# Side-chain swaps in a minibinder against a YdhG-like protein

A tryptophan on a loop marks this site on a YdhG-like domain-containing protein from Pseudomonadota. The site also takes in a largely nonpolar strand surface and an arginine-rich helix. All structures and binding outcomes here were computed rather than measured.

Target sequence: MTTTDPRVDAYIANAAPFARPLLERLRRDVHAACSHIDESIRWGRPVFMHQGRLIAGMAAFKQHASFGYWRASEVTGAARNDGMGQFGRLRTLDDLPPAKDIAEQVRRAVTLVDSDAPRPARPRTPRPALEMPEVMRSALAAHPAAKATFDGFPPSQRRDYVEWIVEAKREDTRDRRLAQALEWLAEGKPRHWKHMPR

Starting 80-residue minibinder: MKSYKDMSDEELKELAEKLAEKVGNIASKSPEEQEKIYEENPEPLRELREEGEDLVEYYEENGNEELQSELFFTLMKAQQ

A model of the two together, with the target as the first chain:
Amino acid sequence: MTTTDPRVDAYIANAAPFARPLLERLRRDVHAACSHIDESIRWGRPVFMHQGRLIAGMAAFKQHASFGYWRASEVTGAARNDGMGQFGRLRTLDDLPPAKDIAEQVRRAVTLVDSDAPRPARPRTPRPALEMPEVMRSALAAHPAAKATFDGFPPSQRRDYVEWIVEAKREDTRDRRLAQALEWLAEGKPRHWKHMPR
Amino acid sequence: MKSYKDMSDEELKELAEKLAEKVGNIASKSPEEQEKIYEENPEPLRELREEGEDLVEYYEENGNEELQSELFFTLMKAQQ
């Protein structure tokens, strides 16, 4: 029923100590409000989803944490969105609204998702062929330690790296990802190591 | 296209806002309108989200905390 994502566990564990109880409370309150909430990582931050649709997200920074809803004005009645989330800059548990207010807001967010007209099934677009790009093949050939690590991974972990490189839209993004991949591979790390439980 | 390292914080914020706007515009269209978009580009939302993830990755290494927060919630607002 309640679905948690180990990448969210890792995000919270790596957050600044002041933020961990805030993120844990928000996570707990979201799941308490609705049993059909999934977790994921989007844009490097935890997000909460219902039926494949994003409803809320949270983040921790060095000096504050933030929490916000996808359709904030419709969920809370306030039109505020200054980039710090719906509840402003969160530093202590006292900055959070009562759990029952969060539960009501989460249930309203879920209702908004449920009340949308049924969407057609997403087009089944063929993914790009998962052939390793020549630039990646050449880079691995030039870095034997990274190549050895990559070749030793299970197929799914190799695919994760290839997808990450292939998905880059911009050349400078592709080059940056490839350089990072070589570093992580030289350290024995799979693509998603930052979001894996430790 | 200008490299992220050559862009100011304001230029990067504007880029994030433009990405969020493009995603939201596509996601809010009727199913028929979306089908026409997909005929020309089968993965328009995926590409835009990936560019947004590229920008966030850049700022995890190089940017300030307030911009990172602003980018996250801006991109989240544009989701579906």

Each variant was made from, and compared with, the best design so far. Swaps were always in the binder and were carried forward only where stated.

## The strand surface and the basic patch

Ser69Glu/Met76Ile/Lys77Gln was evaluated in helix 4. Ser69 had touched target Phe61 and hydrogen-bonded to the Gly83 backbone, Met76 had covered target Leu54, Ala56, Gly57, Gly68 and Tyr69, and Lys77 had grazed target Trp70 and Asn81. This variant was predicted to bind far more strongly and was carried forward. Glu69 lay against target Phe61, His64 and Met84 and hydrogen-bonded to His64 and Ser66. Ile76 met target Leu54, Gly57 and Trp70, while Gln77 stayed peripheral. Glutamate's longer reach may have helped, although no swap was tested alone.

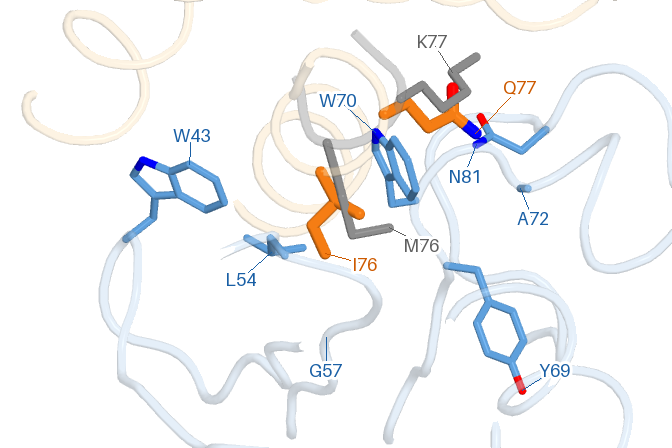
Met76Ile and Lys77Gln, with old side chains gray, new ones orange, and target residues including Leu54, Gly57 and Trp70 blue. Only one of the repeated predictions is pictured each time, with dashes for its possible hydrogen bonds; the text goes by what most predictions agree on, which may be fewer bonds.

Glu53Gln/Asp54Arg/Gln68Glu changed residues that had contacted, respectively, target Trp43, the patch of Thr173, Arg176 and Arg177, and Arg45. Predicted binding went down. Glu68 formed a salt bridge with target Arg45, but the binder shifted, Gln53 only brushed the tryptophan, and Arg54 found no lasting partner. Turning an acid into a base beside target arginines plausibly caused repulsion.

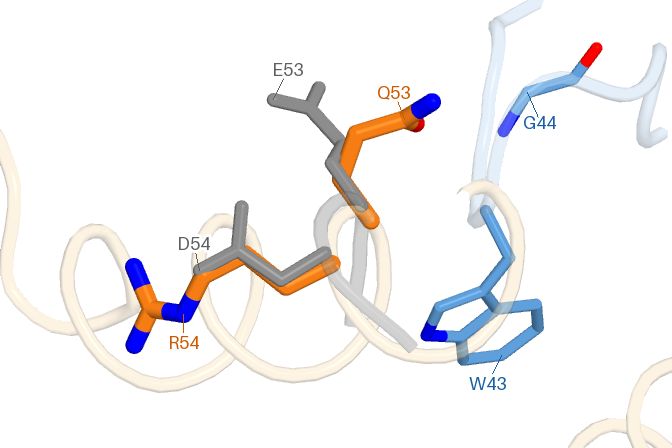
Asp54Arg and Glu53Gln with target Trp43 and Gly44, the old binder overlaid on the new pose.

In Tyr38Phe/Glu69Val/Gln80Ser, each original residue had made hydrogen bonds: Tyr38 to target Arg119, Glu69 to target His64 and Ser66, and the Gln80 backbone to target Arg53 and Arg119. According to the structural model, the swaps greatly decreased binding. The binder could not be placed reliably, so lost hydrogen bonding was only a possible cause.

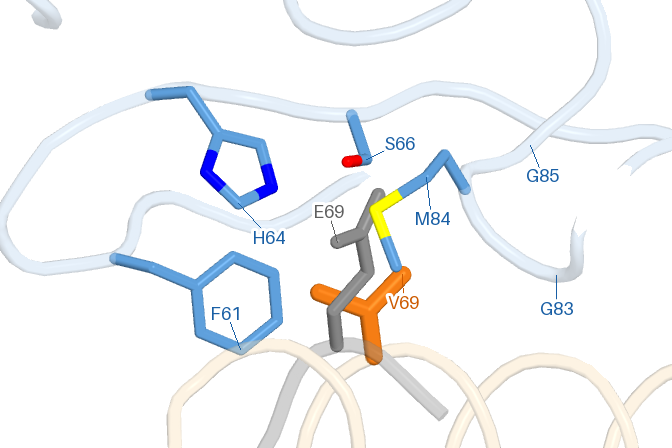
Glu69Val with target Phe61, His64, Ser66 and Met84.

Glu51Phe was evaluated at a helix 3 position in light contact with target Arg170. This variant was predicted to bind more weakly. Phe51 made no stable contact, and the binder shifted. Its Gln77 gained a hydrogen bond to the target Ala72 backbone, but its Met1, Tyr4 and Glu53 lost contacts with target Arg170, Asp172 and Trp43. The acid may have helped orient the binder near the basic patch.

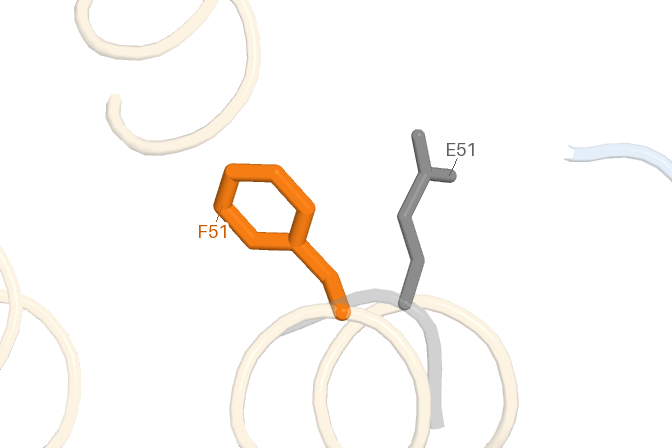
Glu51Phe, with the old binder superimposed on the new pose.

Arg49Gln/Glu65Phe/Gln77Thr replaced a free arginine, a peripheral glutamine, and Glu65, which had rested on target Phe61 and Lys62 and hydrogen-bonded to the latter's backbone. Predicted binding fell sharply, and no dependable complex emerged. Phenylalanine cannot make that hydrogen bond, which may have contributed.

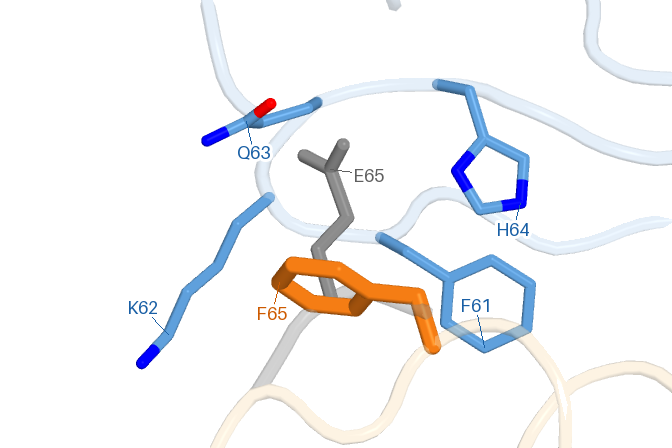
Glu65Phe with target Phe61, Lys62, Gln63 and His64.

Arg46Glu reversed a positive charge that had sat near target Lys169. In the model, the swap decreased binding. Glu46 made no persistent contact. Relieving repulsion would ordinarily help, so the contacts did not explain this result.

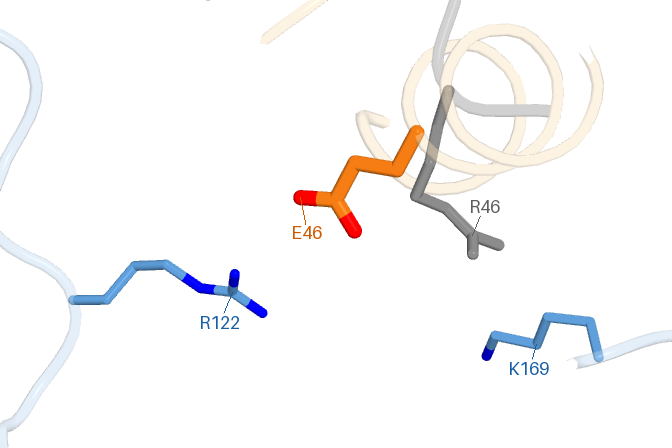
Arg46Glu with target Arg122 and Lys169.

## The nonpolar center and the tryptophan loop

Glu61Phe/Phe73Leu/Gln80Arg was evaluated next. Glu61 had skimmed target Arg176 and Gln180, Phe73 had covered target Ser66, Phe67, Gly68, Met84 and Gly85, and the Gln80 backbone had bonded to target Arg53 and Arg119. Binding was predicted to be weaker. Phe61 gained packing against target Gln180 and Trp184, but Leu73 retained only target Met84 and Gly85, and Arg80 only target Arg119. Leucine was probably a poorer match than a flat ring for the strand surface.

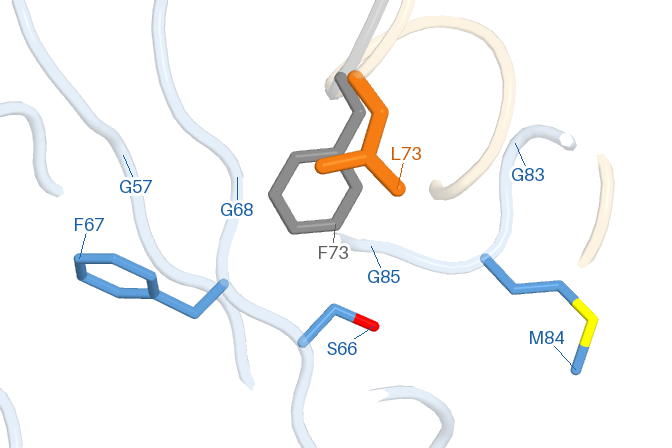
Phe73Leu with target Ser66, Phe67, Gly68, Met84 and Gly85.

Glu21Asp/Phe73Gln removed the same ring and shortened a helix 1 acid that had scarcely reached target Arg80. Computed binding dropped steeply, with no reliable placement of the binder. A polar amide at position 73 likely could not replace the aromatic packing, although that swap was not isolated.

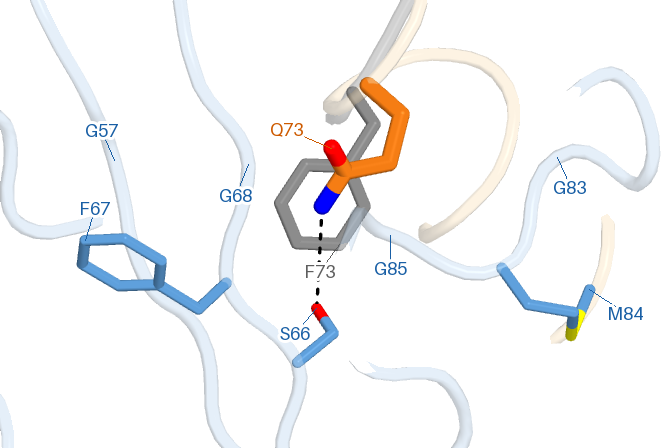
Phe73Gln with target Ser66, Phe67, Gly68 and Met84.

Leu75Ser shrank a helix 4 side chain that had leaned on target Trp43. According to the model, it left binding about the same. Ser75 still touched the tryptophan. The binder shifted, losing hydrogen bonds from its Asp54 and Glu57, while its Val23, Pro31 and Glu35 gained contacts with target Trp43, Arg71 and Arg53. These gains and losses may have balanced.

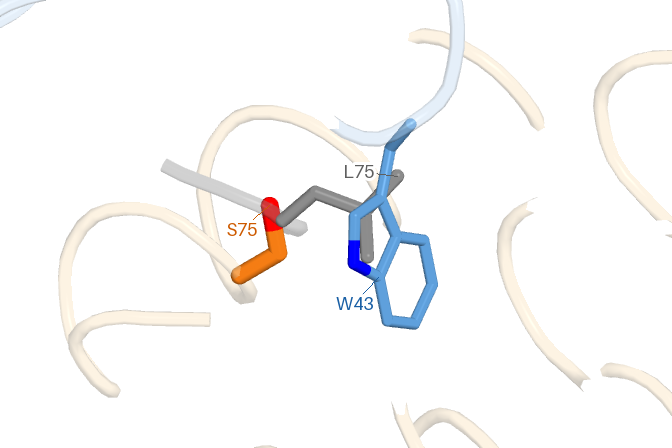
Leu75Ser beside target Trp43.

Tyr38Leu/Glu57Gln/Phe72Tyr was then evaluated. Tyr38 had held target Arg119, and Glu57 had hydrogen-bonded to target Trp164 and paired with Arg176, Arg177 and Arg191. Phe72 had nestled among target Trp43, Arg45, Val47, Gly57, Met58 and Ala59. This variant was predicted to bind far more weakly. Tyr72 kept that packing and added hydrogen bonds to the target backbone at Pro46 and Met58, but the binder shifted and its Leu38 and Gln57 disengaged. The lost salt bridges, or the cost of burying a hydroxyl, may have outweighed the new bonds.

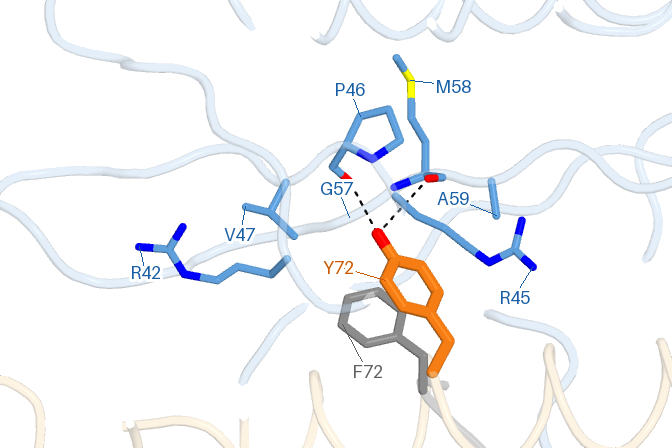
Phe72Tyr with target Arg45, Pro46, Val47 and Met58.

Ala27Lys/Leu75Trp/Gln77Tyr enlarged an alanine with no steady partner, the leucine on target Trp43, and the glutamine near target Tyr69 and Trp70. Predicted binding was far lower. No trustworthy arrangement was found, leaving crowding by the new rings as a tentative explanation.

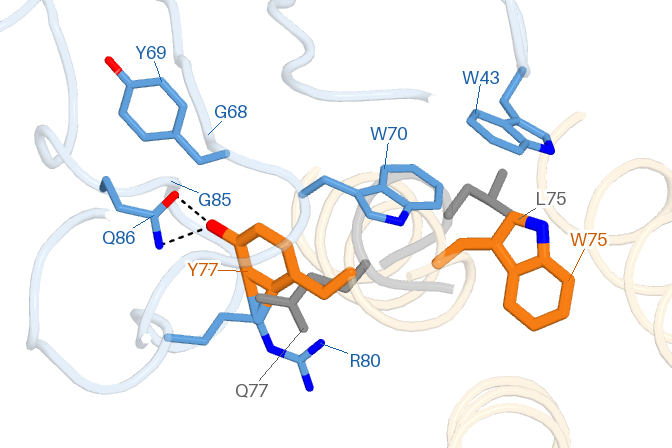
Gln77Tyr and Leu75Trp with target Trp43, Tyr69 and Trp70.

Glu61Tyr/Glu69Asn/Phe73Trp altered a marginal contact with target Arg176 and Gln180, the hydrogen bonds to target His64 and Ser66, and the ring over target Gly68. The model indicated a large decrease in binding and gave no convincing complex. Asparagine may have been too short, or tryptophan too bulky.

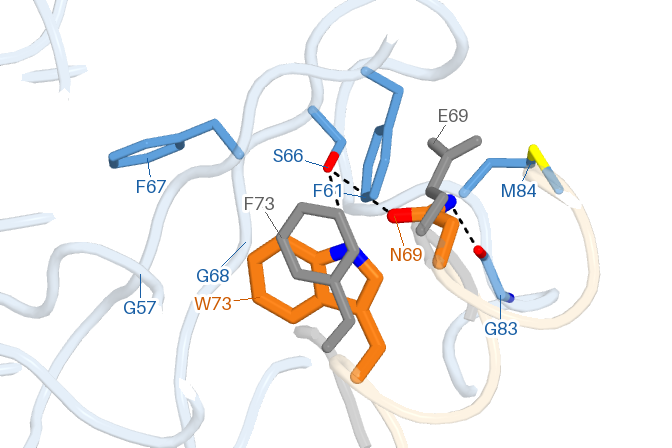
Phe73Trp and Glu69Asn with target Phe61, Ser66, Gly68 and Met84.

## The rim and the pocket beside the tryptophan

Glu70Leu was evaluated where helix 4 had rested against target Gly83. This variant was predicted to bind more strongly and became the best design so far. Leu70 only grazed target Asp82 and Gly83, and binder Tyr58 lost its contact with target Arg176. New packing did not explain the gain, but removing an acid near target Asp82 may have eased repulsion.

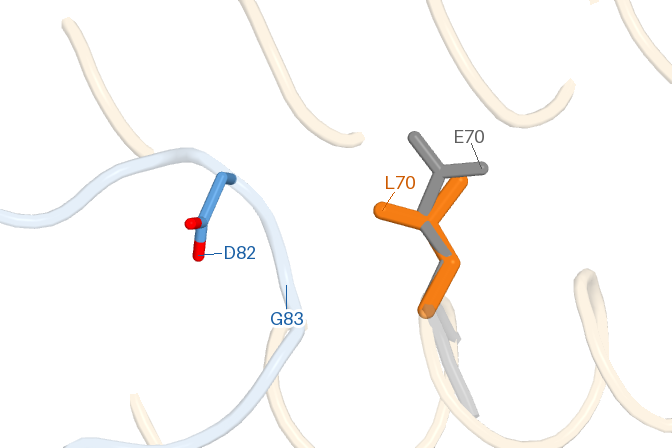
Glu70Leu with target Asp82 and Gly83, the old binder overlaid on the new pose.

Glu50Tyr replaced a helix 3 acid that had no consistent target contact. Predicted binding stayed essentially flat. Tyr50 lay against target Arg191, His192 and His195, and the shifted binder gained polar contacts from its Arg46, Glu47 and Glu53 to target Glu167, Arg177 and His195. Why these brought no benefit was unclear.

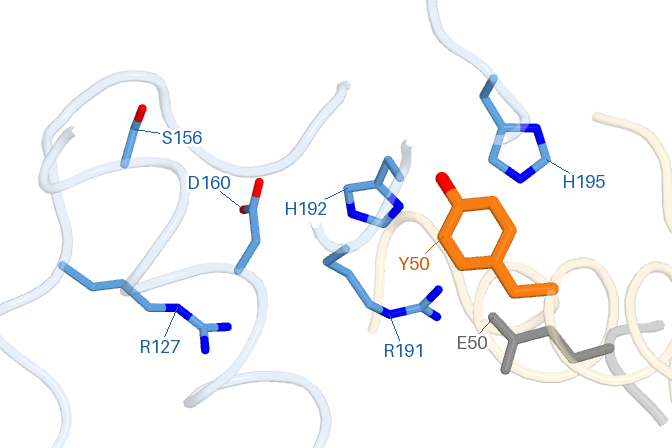
Glu50Tyr with target Arg191, His192 and His195.

Glu50Leu changed the same unengaged acid and, according to the model, left binding largely unaffected. Leu50 touched target Glu167 and Lys169. Binder Asp54 gained a hydrogen bond to the target Lys169 backbone, while binder Glu53 lost its bond to target Trp43. Both swaps at position 50 suggested a tolerant position that contributed little.

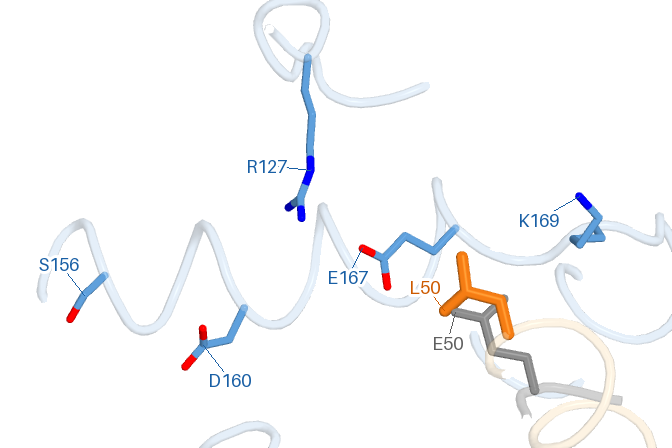
Glu50Leu with target Glu167 and Lys169.

Phe72Asp was evaluated in the target pocket lined by Trp43, Arg45, Val47 and Gly57 through Ala59, which the ring had occupied. Weaker binding was predicted. The binder adopted a different orientation, with Asp72 forming salt bridges to target Arg80, Arg119 and Arg122. A small charged side chain presumably did not suit the largely nonpolar pocket.

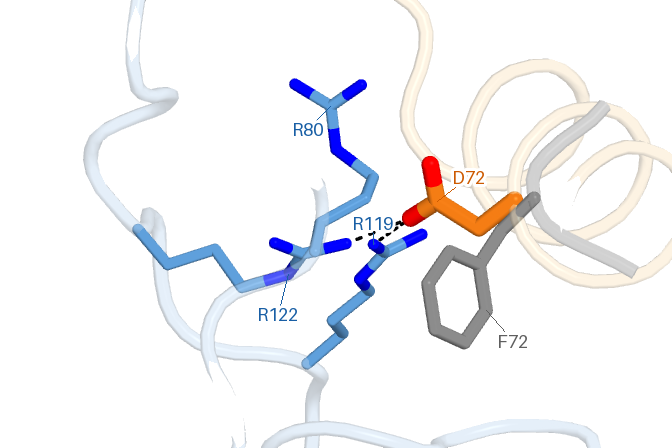
Phe72Asp with target Arg80, Arg119 and Arg122, the old binder superimposed on the new pose.

Gln34Arg/Val56Leu changed a helix 2 glutamine without a stable partner and a helix 3 valine that had touched target Trp43. Predicted binding went up, and both swaps were kept. Arg34 formed a salt bridge with target Glu74, despite lying near target Arg71. Leu56 stayed on the tryptophan, binder Glu60 gained a salt bridge to target Arg45, and binder Phe73 lost contact with target Gly83. New charge pairing, fuller coverage of the tryptophan, or both could account for the gain.

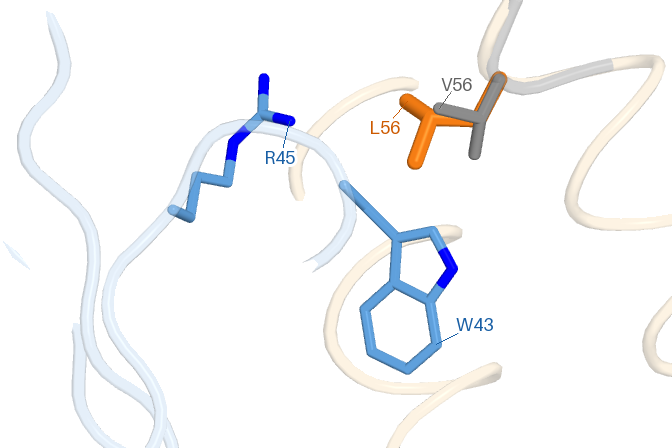
Val56Leu with target Trp43 and Arg45, the old binder overlaid on the new pose.

## The whole interface

The best design overall carried Gln34Arg/Val56Leu/Ser69Glu/Glu70Leu/Met76Ile/Lys77Gln. It was predicted to bind far more strongly than the starting design, through a confidently modelled interface in which its Leu70 now rested on target Met84.

Final sequence: MKSYKDMSDEELKELAEKLAEKVGNIASKSPEEREKIYEENPEPLRELREEGEDLLEYYEENGNEELQELLFFTLIQAQQ

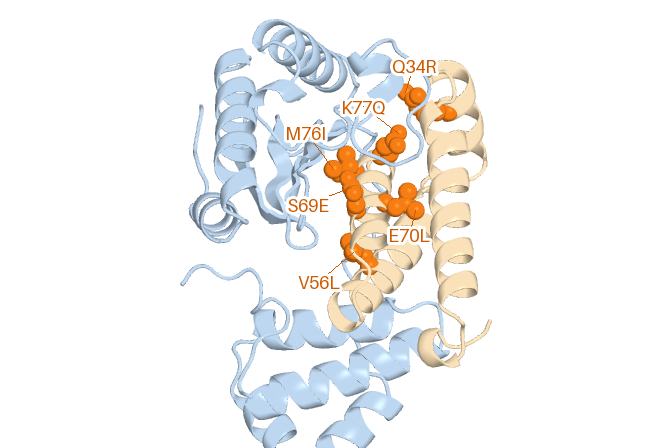
The final complex, with the target pale blue, the binder pale orange, and side chains that differ from the start as orange spheres.

The predictions favored an interface carried by binder helix 4, with Phe72 in the pocket beside target Trp43 and Phe73 over target Ser66 through Gly68. Around these rings, they favored aliphatic side chains at binder positions 56, 70 and 76, and glutamates at 65 and 69 to hydrogen-bond with the target Lys62 backbone, His64 and Ser66. On helix 3, acids at 54, 57 and 60 complemented target Arg177 and Arg45, while an arginine at 34 on helix 2 reached target Glu74. Many of these preferences were inferred from combined swaps.

Binder position 50 tolerated tyrosine or leucine, and position 75 serine, without predicted gain. The predictions disfavored an acid at 72 or 46 and phenylalanine at 51, along with combinations that replaced Phe73, removed the acid at 54, 57, 65 or 69, or put large rings at 75 and 77.